# Side-chain substitutions in a minibinder against a Sneathia Panacea domain

A tryptophan on one of the target's helices dominated the binding site, with binder side chains gathered around its indole ring. The target was a Panacea domain-containing protein from Sneathia, and the binder a helical miniprotein of 67 residues. Nothing was measured experimentally: all structures and effects on binding were computed.

Target sequence: MEYDVLKIAKWLIKYNNFKNETEGEDLITNLKLQKLLYYAQSMSLGFNNKKIFSDRFEPWQHGPVLRKVYDEYKCYGSNGIEYTGENIKLDDETEEILKTTYEYFGKHSAWGLRNLTHSEKPWINAYRLSNLPENIAKEIYIDENEMKEQFIDKYI

Starting binder: MSYKEDYSKMSKKEKIELLIELLDAVINMLKAHAGVKSDDDNFEQYASFTISDLIELIEQIIDVAKN

Co-folded model of the target and the binder:
Amino acid sequence: MEYDVLKIAKWLIKYNNFKNETEGEDLITNLKLQKLLYYAQSMSLGFNNKKIFSDRFEPWQHGPVLRKVYDEYKCYGSNGIEYTGENIKLDDETEEILKTTYEYFGKHSAWGLRNLTHSEKPWINAYRLSNLPENIAKEIYIDENEMKEQFIDKYI
Amino acid sequence: MSYKEDYSKMSKKEKIELLIELLDAVINMLKAHAGVKSDDDNFEQYASFTISDLIELIEQIIDVAKN
Repeated sequence: MEYDVLKIAKWLIKYNNFKNETEGEDLITNLKLQKLLYYAQSMSLGFNNKKIFSDRFEPWQHGPVLRKVYDEYKCYGSNGIEYTGENIKLDDETEEILKTTYEYFGKHSAWGLRNLTHSEKPWINAYRLSNLPENIAKEIYIDENEMKEQFIDKYI
Repeated sequence: MSYKEDYSKMSKKEKIELLIELLDAVINMLKAHAGVKSDDDNFEQYASFTISDLIELIEQIIDVAKN
């Protein structure tokens, strides 16, 4: 089942906010949220051959970004994001992917995750394509098959 | 997983190119947080990095330079 990506983003924020309140973890920022969404989708592709959301990642200079999510939270700048809305219900498989992604990748800083994506083929290949002169005005997205293959090769 | 790379495997030219890229990021992060405008099309994203991210970036620069 594919979700509205903003629902997934809010779930991750709420999970982080719980960790902030109970364990003193830093509040999640827009940039870190982007990287966690990237690895969550990659993990779902790798383990379950399923997408969590239909939105495609763009290869920005500092790593993969979902423009819709970036625009939603850019008003926070570098400040932590808080979610005080209702509980967010997801199916068990999706929740497990998001929790696992958060626990494994969320221990890194945004800069650290940015560096991790820079060492991996999906971002590298898409970023190179986006910088070709003939592609400057084009929407280039990170290849989802490469995301799946990279995740399997490196993390499974 | 750690983002730490083994910089000793890079050539001198590769290390210098990396250092230039990292220093550029420092300058743009400082400009974004100080409210100084930039012509960089990606400049808005630099405001999303924290001071803690900037510290980590500076530590990376030192690590690259030492190895």

Target Trp111 was surrounded by binder Leu22 and Met29 of helix 2, Phe49 of a loop, and Asp53, Glu56, Leu57 and Gln60 of helix 4. Helix 3 met target Leu31, Gln61, His62 and Ser78. Each mutant was made from, and compared with, the working design, meaning the best so far. All substituted positions belong to the binder.

## 1. Positions 47 and 53

Ala47 to Thr with Asp53 to Trp underperformed severely in silico, giving no reliable docking. Ala47 had shared a backbone hydrogen bond with target Ser78, and Asp53 had bonded to the backbone of target Trp111, a role tryptophan probably could not fill.

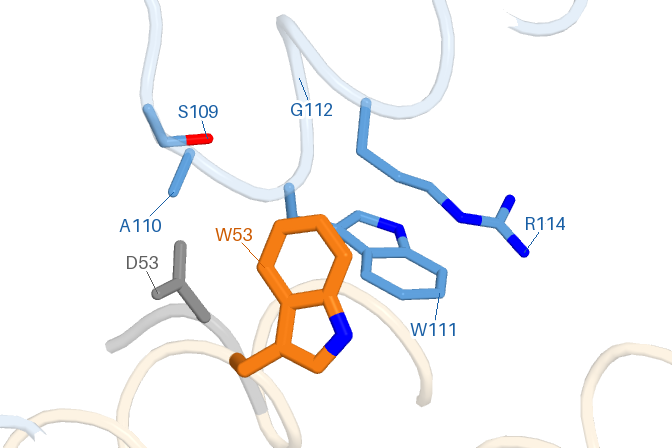
Asp53 to Trp overlaid on the earlier pose, with the old side chain gray, the new orange, and target residues including Ala110 and Trp111 blue. Only one of the repeated predictions is pictured each time, with dashes for its possible hydrogen bonds; a bond that most other predictions lack is treated as absent in the text.

## 2. Positions 3 and 56

With Tyr3 to Leu and Glu56 to Ser, the modelled interface deteriorated sharply, and the binder's placement became uncertain. Tyr3, in helix 1, had rested against target Gly112 and Asn115. Glu56 had hydrogen-bonded to target Ser109, perhaps beyond a serine's reach.

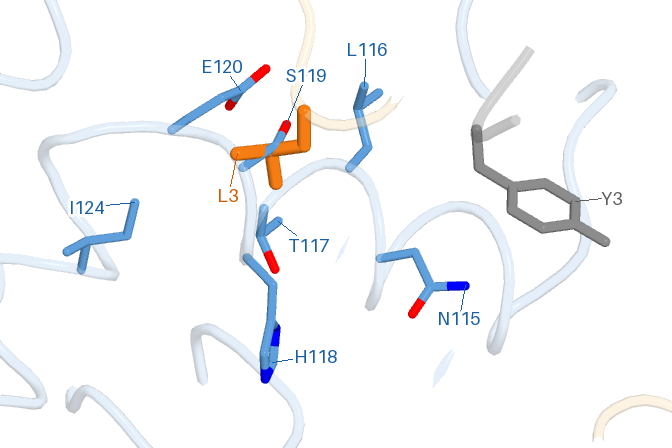
Tyr3 to Leu overlaid on the earlier pose, near target Asn115 and Leu116.

## 3. Positions 46 and 60

The mutant combining Tyr46 to Asn and Gln60 to Val greatly underperformed in silico. No dependable complex emerged. Tyr46 had hydrogen-bonded to target Gln61 and His62, and Gln60 to target Trp111 and Asn115, using a polar group that valine lacks.

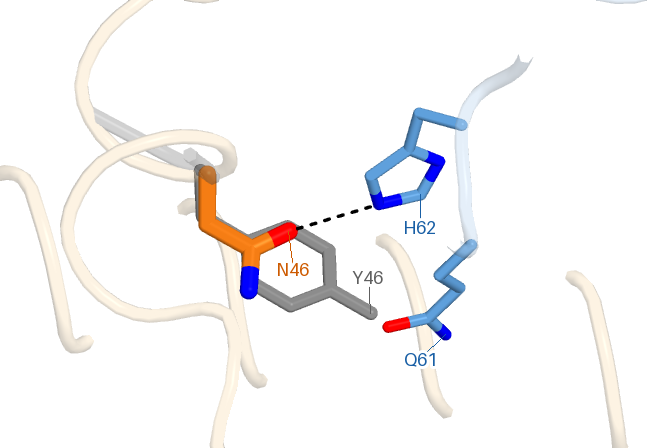
Tyr46 to Asn beside target Gln61 and His62.

## 4. Positions 22 and 56

Leu22 to Val and Glu56 to Val made the modelled interface deteriorate badly, leaving the binding geometry unresolved. Both original residues had touched target Trp111. Shorter valines may have covered the ring poorly, and could not preserve the side-chain bond to target Ser109.

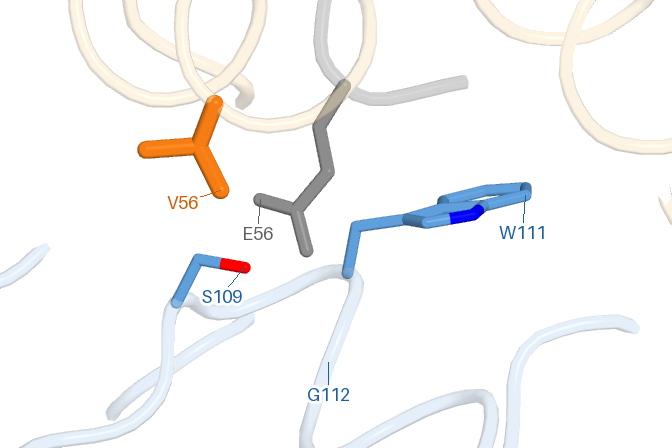
Glu56 to Val with target Ser109, Trp111 and Gly112.

## 5. Positions 42 and 45

With Asn42 to Gln and Gln45 to Leu, the modelled interface improved, and this mutant became the working design. Gln42 reached target Trp60 and bonded to the Gln61 backbone. Leu45 retained target Leu31 and exchanged His62 for Trp60 and Tyr70, surroundings suited to a nonpolar side chain. Binder Asp41 also gained contact with target Trp60 and a salt bridge to Arg67. Neither substitution could be credited alone.

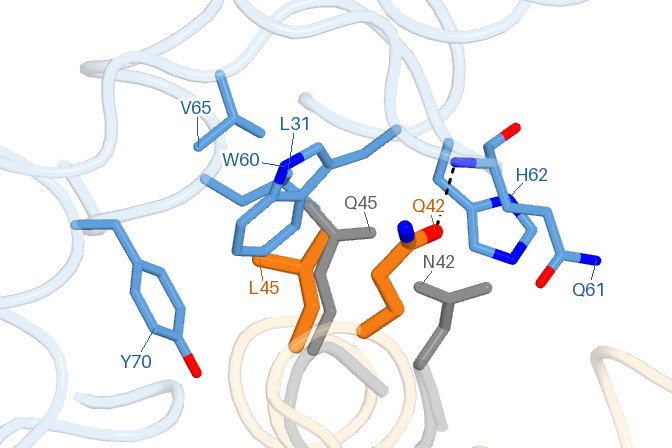
Gln45 to Leu and Asn42 to Gln among target Leu31, Trp60, Gln61 and Tyr70.

## 6. Positions 1 and 48

Met1 to Asn with Ser48 to Val underperformed by a wide margin in silico. The binder's N-terminal residue lost its contact with target His108. Val48 pressed against target Asn30, Leu31 and Gly77, which serine had only grazed, possibly crowding a largely polar patch.

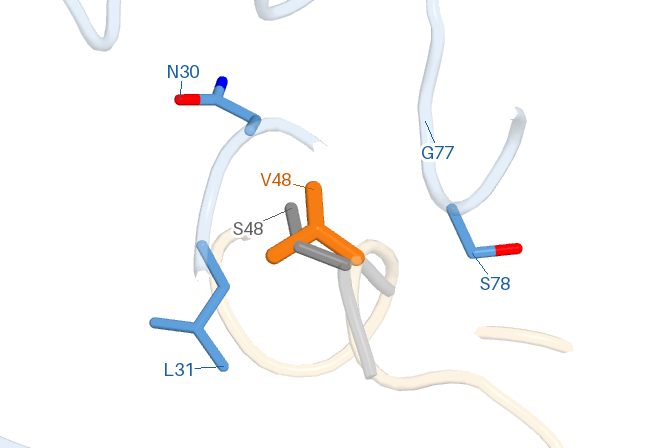
Ser48 to Val near target Asn30, Leu31 and Gly77.

## 7. Positions 45 and 57

After Leu45 to Lys and Leu57 to Ala, the modelled interface deteriorated greatly. Lys45 kept target Trp60 but lost Leu31 and Tyr70, and binder Asp41 lost its salt bridge. A charge probably suited this hydrophobic patch poorly, although Ala57, still touching target Trp111, may have contributed.

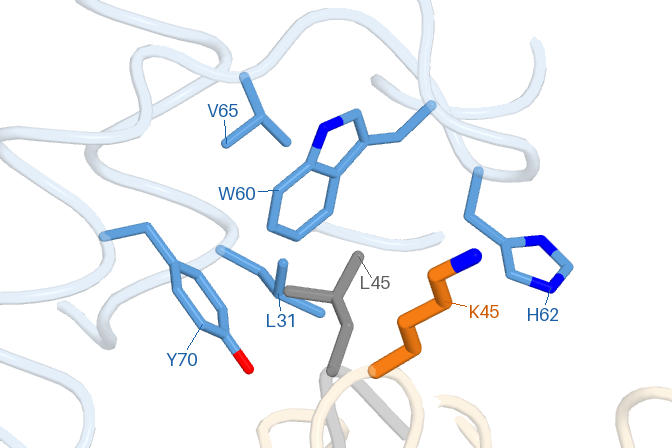
Leu45 to Lys among target Leu31, Trp60 and Tyr70.

## 8. Positions 53 and 57

Pairing Asp53 to Leu with Leu57 to Tyr gave a mutant that underperformed heavily in silico and could not be placed with confidence. Leucine could not reproduce the aspartate's bond to the target backbone, and tyrosine may have been too bulky beside target Trp111.

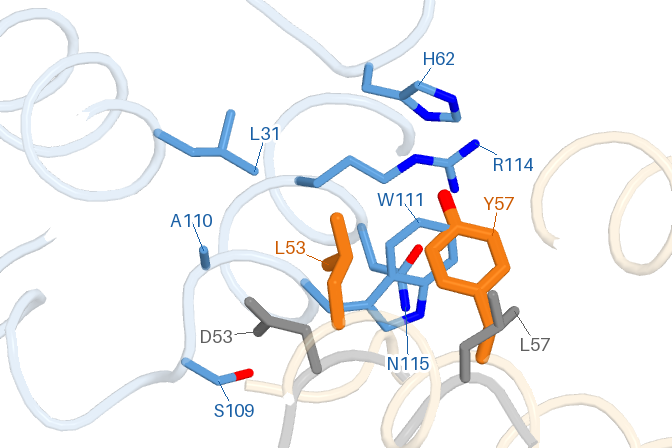
Leu57 to Tyr and Asp53 to Leu overlaid on the earlier pose, around target Trp111.

## 9. Positions 49 and 53

Phe49 to Val and Asp53 to Pro caused the modelled interface to deteriorate severely, with no trustworthy bound arrangement. Valine was probably too small to span target Leu31, His62 and Trp111 as Phe49 had. Proline removed the hydrogen-bonding carboxylate and may have distorted helix 4.

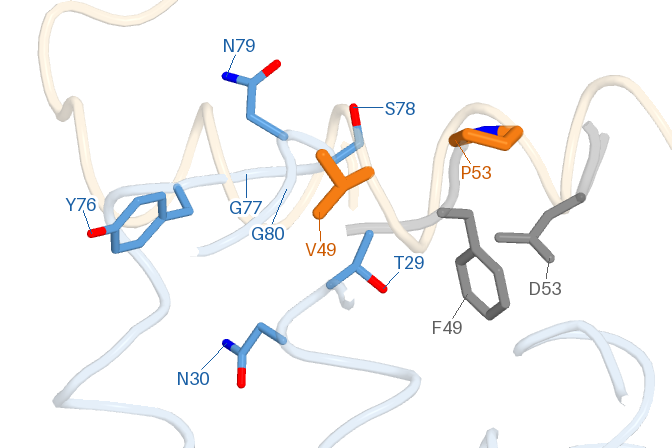
Phe49 to Val and Asp53 to Pro overlaid on the earlier pose, with target Thr29, Asn30 and Ser78.

## 10. Positions 49 and 53 revisited

The combination of Phe49 to Tyr and Asp53 to Phe underperformed drastically in silico. Its docking was again uncertain. Tyrosine preserved the aromatic ring, so losing the aspartate's bond to target Trp111 seemed the likelier cause.

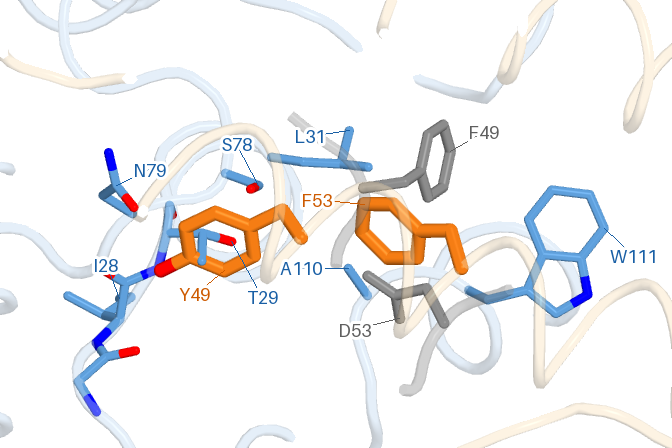
Phe49 to Tyr and Asp53 to Phe overlaid on the earlier pose, with target Leu31, Ala110 and Trp111.

## 11. Positions 25 and 46

Ala25 to Val with Tyr46 to Ala outperformed the working design in silico and replaced it. In helix 2, Val25 settled against target His62 and Trp111, which alanine had scarcely reached. Ala46 gave up hydrogen bonds to target Gln61 and His62, while new ones joined binder Asp41 to target Tyr70 and the binder Ser48 backbone to target Thr29. Filling one gap while removing a bulky ring may have allowed a closer fit.

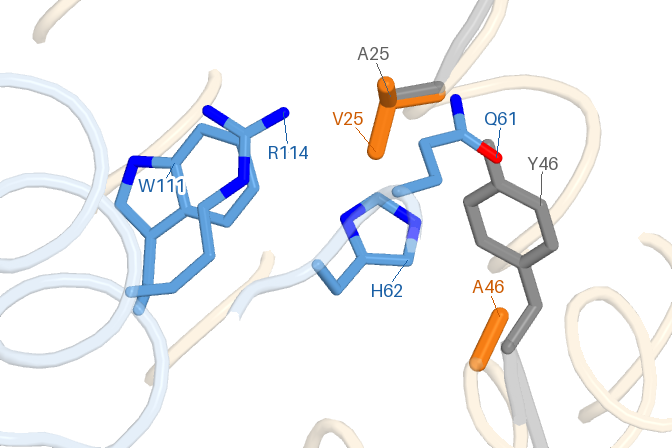
Ala25 to Val and Tyr46 to Ala beside target Gln61, His62 and Trp111.

## 12. Positions 45 and 47

Leu45 to Met and Ala47 to Gly left the modelled interface about as good as before, and were not retained. Met45 added target His62 and Val65 to the leucine's contacts, whereas Gly47 lost the backbone bond to target Ser78. The effects may have cancelled.

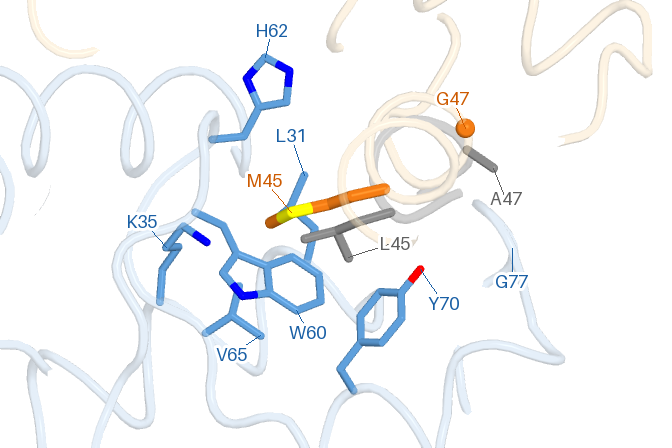
Leu45 to Met and Ala47 to Gly with target Trp60, Val65 and Gly77.

## 13. Positions 53 and 60

With Asp53 to Tyr and Gln60 to Lys, the modelled interface deteriorated steeply, and no convincing complex was predicted. Asp53 had bonded to the backbone of target Ala110 and Trp111, and Gln60 to target Trp111 and Asn115, so both substitutions probably disturbed the tryptophan's polar surroundings.

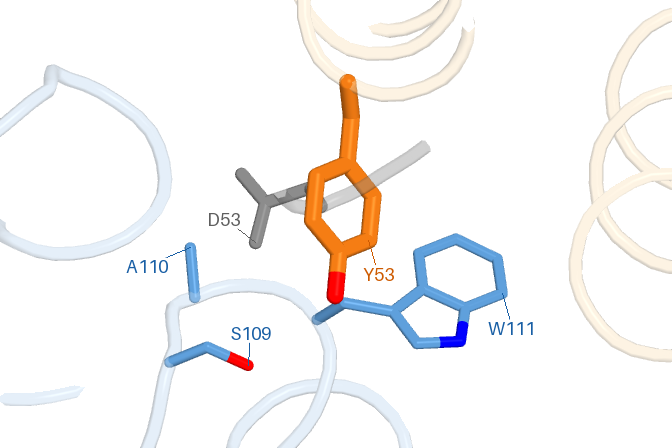
Asp53 to Tyr beside target Ser109, Ala110 and Trp111.

## 14. Positions 3 and 33

The mutant carrying Tyr3 to Lys and His33 to Pro underperformed in silico. Position 3 lost target Asn115, and position 33 its faint contact with target Ser78. Binder Ser48 also lost target Thr29 and Leu31, perhaps because proline disturbed helix 2.

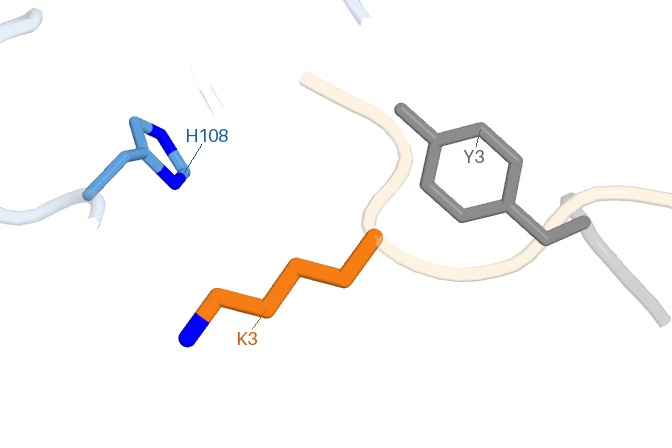
Tyr3 to Lys near target His108, with the old binder overlaid on the new pose.

## 15. Positions 42 and 56

Following Gln42 to His and Glu56 to Thr, the modelled interface deteriorated substantially. The new residues still touched target Trp60 and Trp111, respectively, but the hydrogen bonds to target Gln61 and Ser109 disappeared. Contact alone was apparently insufficient.

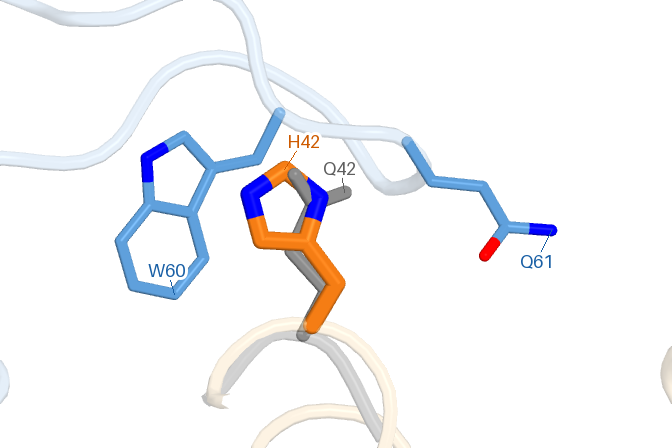
Gln42 to His beside target Trp60 and Gln61.

## 16. Positions 49 and 57

Phe49 to Tyr with Leu57 to Val roughly matched the working design in silico and was not adopted. Tyr49 kept the ring's contacts and added a hydrogen bond to target His62, while Val57 still met target Trp111. This tolerance further implicated position 53 in mutant 10.

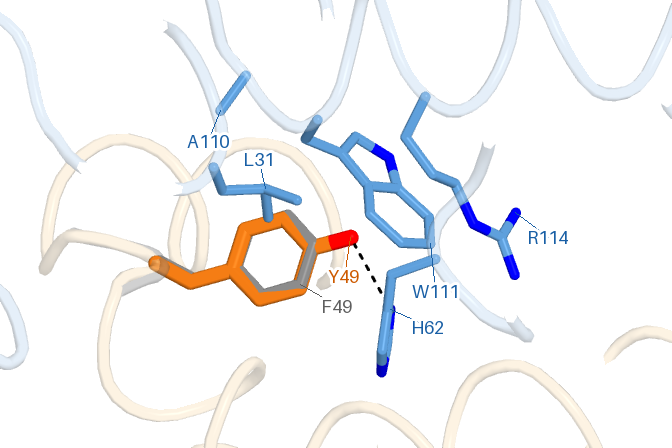
Phe49 to Tyr among target Leu31, His62 and Trp111.

## 17. Positions 41 and 56

Together, Asp41 to Tyr and Glu56 to Met underperformed severely in silico. Tyr41 lay against target Trp60 and Arg67 but lost the salt bridge and the bonds to target Tyr70. Met56 only brushed target Ser109 and Trp111. Either missing carboxylate could have been responsible.

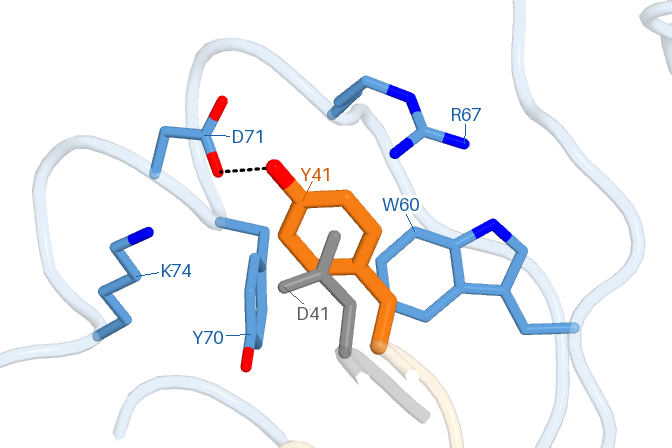
Asp41 to Tyr with target Trp60, Arg67 and Tyr70.

## 18. Positions 47 and 57

Ala47 to Pro and Leu57 to Val made the modelled interface deteriorate sharply. Both positions kept their contacts, but the binder shifted, and its Asp41 lost target Trp60 and the Arg67 salt bridge. Since mutant 16 had tolerated Val57, proline in helix 3 was the likelier cause.

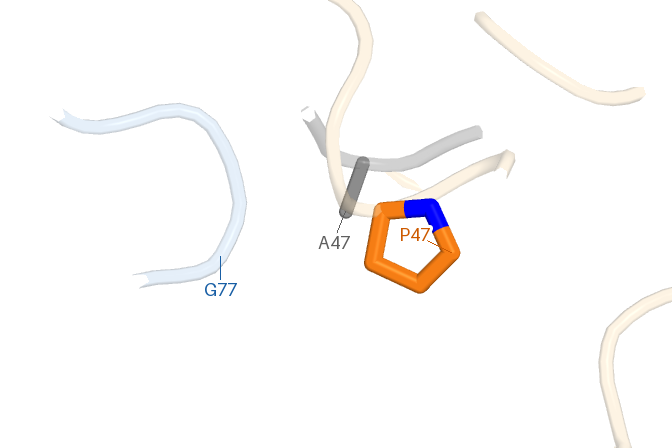
Ala47 to Pro near target Gly77.

## 19. Positions 3 and 45

Tyr3 to Asp with Leu45 to Met performed comparably in silico, and the working design stood. Asp3 made no lasting target contact, while Met45 added target Val65. Tyr3 thus appeared dispensable, hinting that position 56 had mattered more in mutant 2.

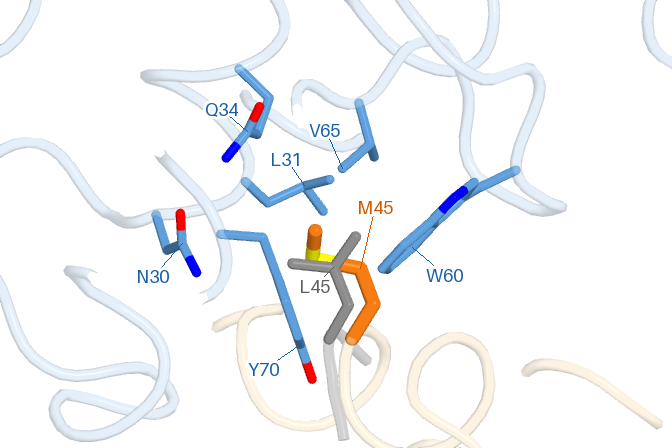
Leu45 to Met among target Leu31, Trp60, Val65 and Tyr70.

## What the predictions favored

The best design overall was mutant 11, which carried Ala25 to Val, Asn42 to Gln, Gln45 to Leu and Tyr46 to Ala. It outperformed the starting binder in silico, with a confidently predicted interface.

Final binder: MSYKEDYSKMSKKEKIELLIELLDVVINMLKAHAGVKSDDDQFELAASFTISDLIELIEQIIDVAKN

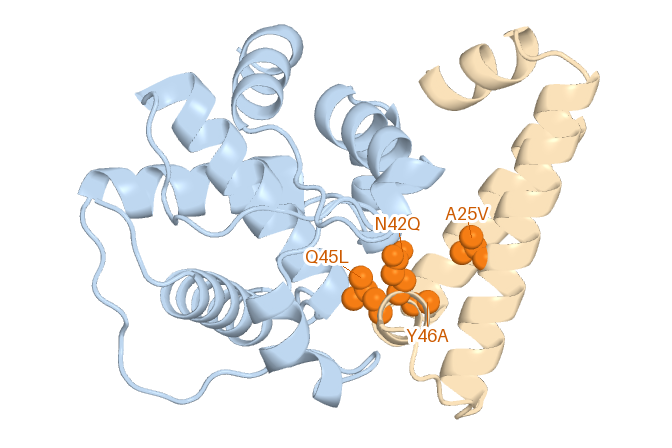
The final complex, with the target pale blue, the binder pale orange and the substituted side chains as orange spheres.

The predictions favored enclosing target Trp111 with nonpolar binder residues at positions 22, 25, 29 and 57 and an aromatic ring at 49. Binder Asp53, Glu56 and Gln60 supplied the surrounding hydrogen bonds, and Glu21 paired with target Arg114. Along helix 3, the preferred residues were Asp41 facing target Arg67 and Tyr70, Gln42 reaching the target Gln61 backbone, and leucine or methionine at 45 against target Leu31, Trp60 and Tyr70. Small residues sufficed at 46 to 48.

Because substitutions came in pairs, individual preferences remained inferences. Even so, every mutant that replaced Asp53 or Glu56 fared far worse in the models. The predictions also argued against lysine at 45, valine at 48 or 49, and proline within the helices.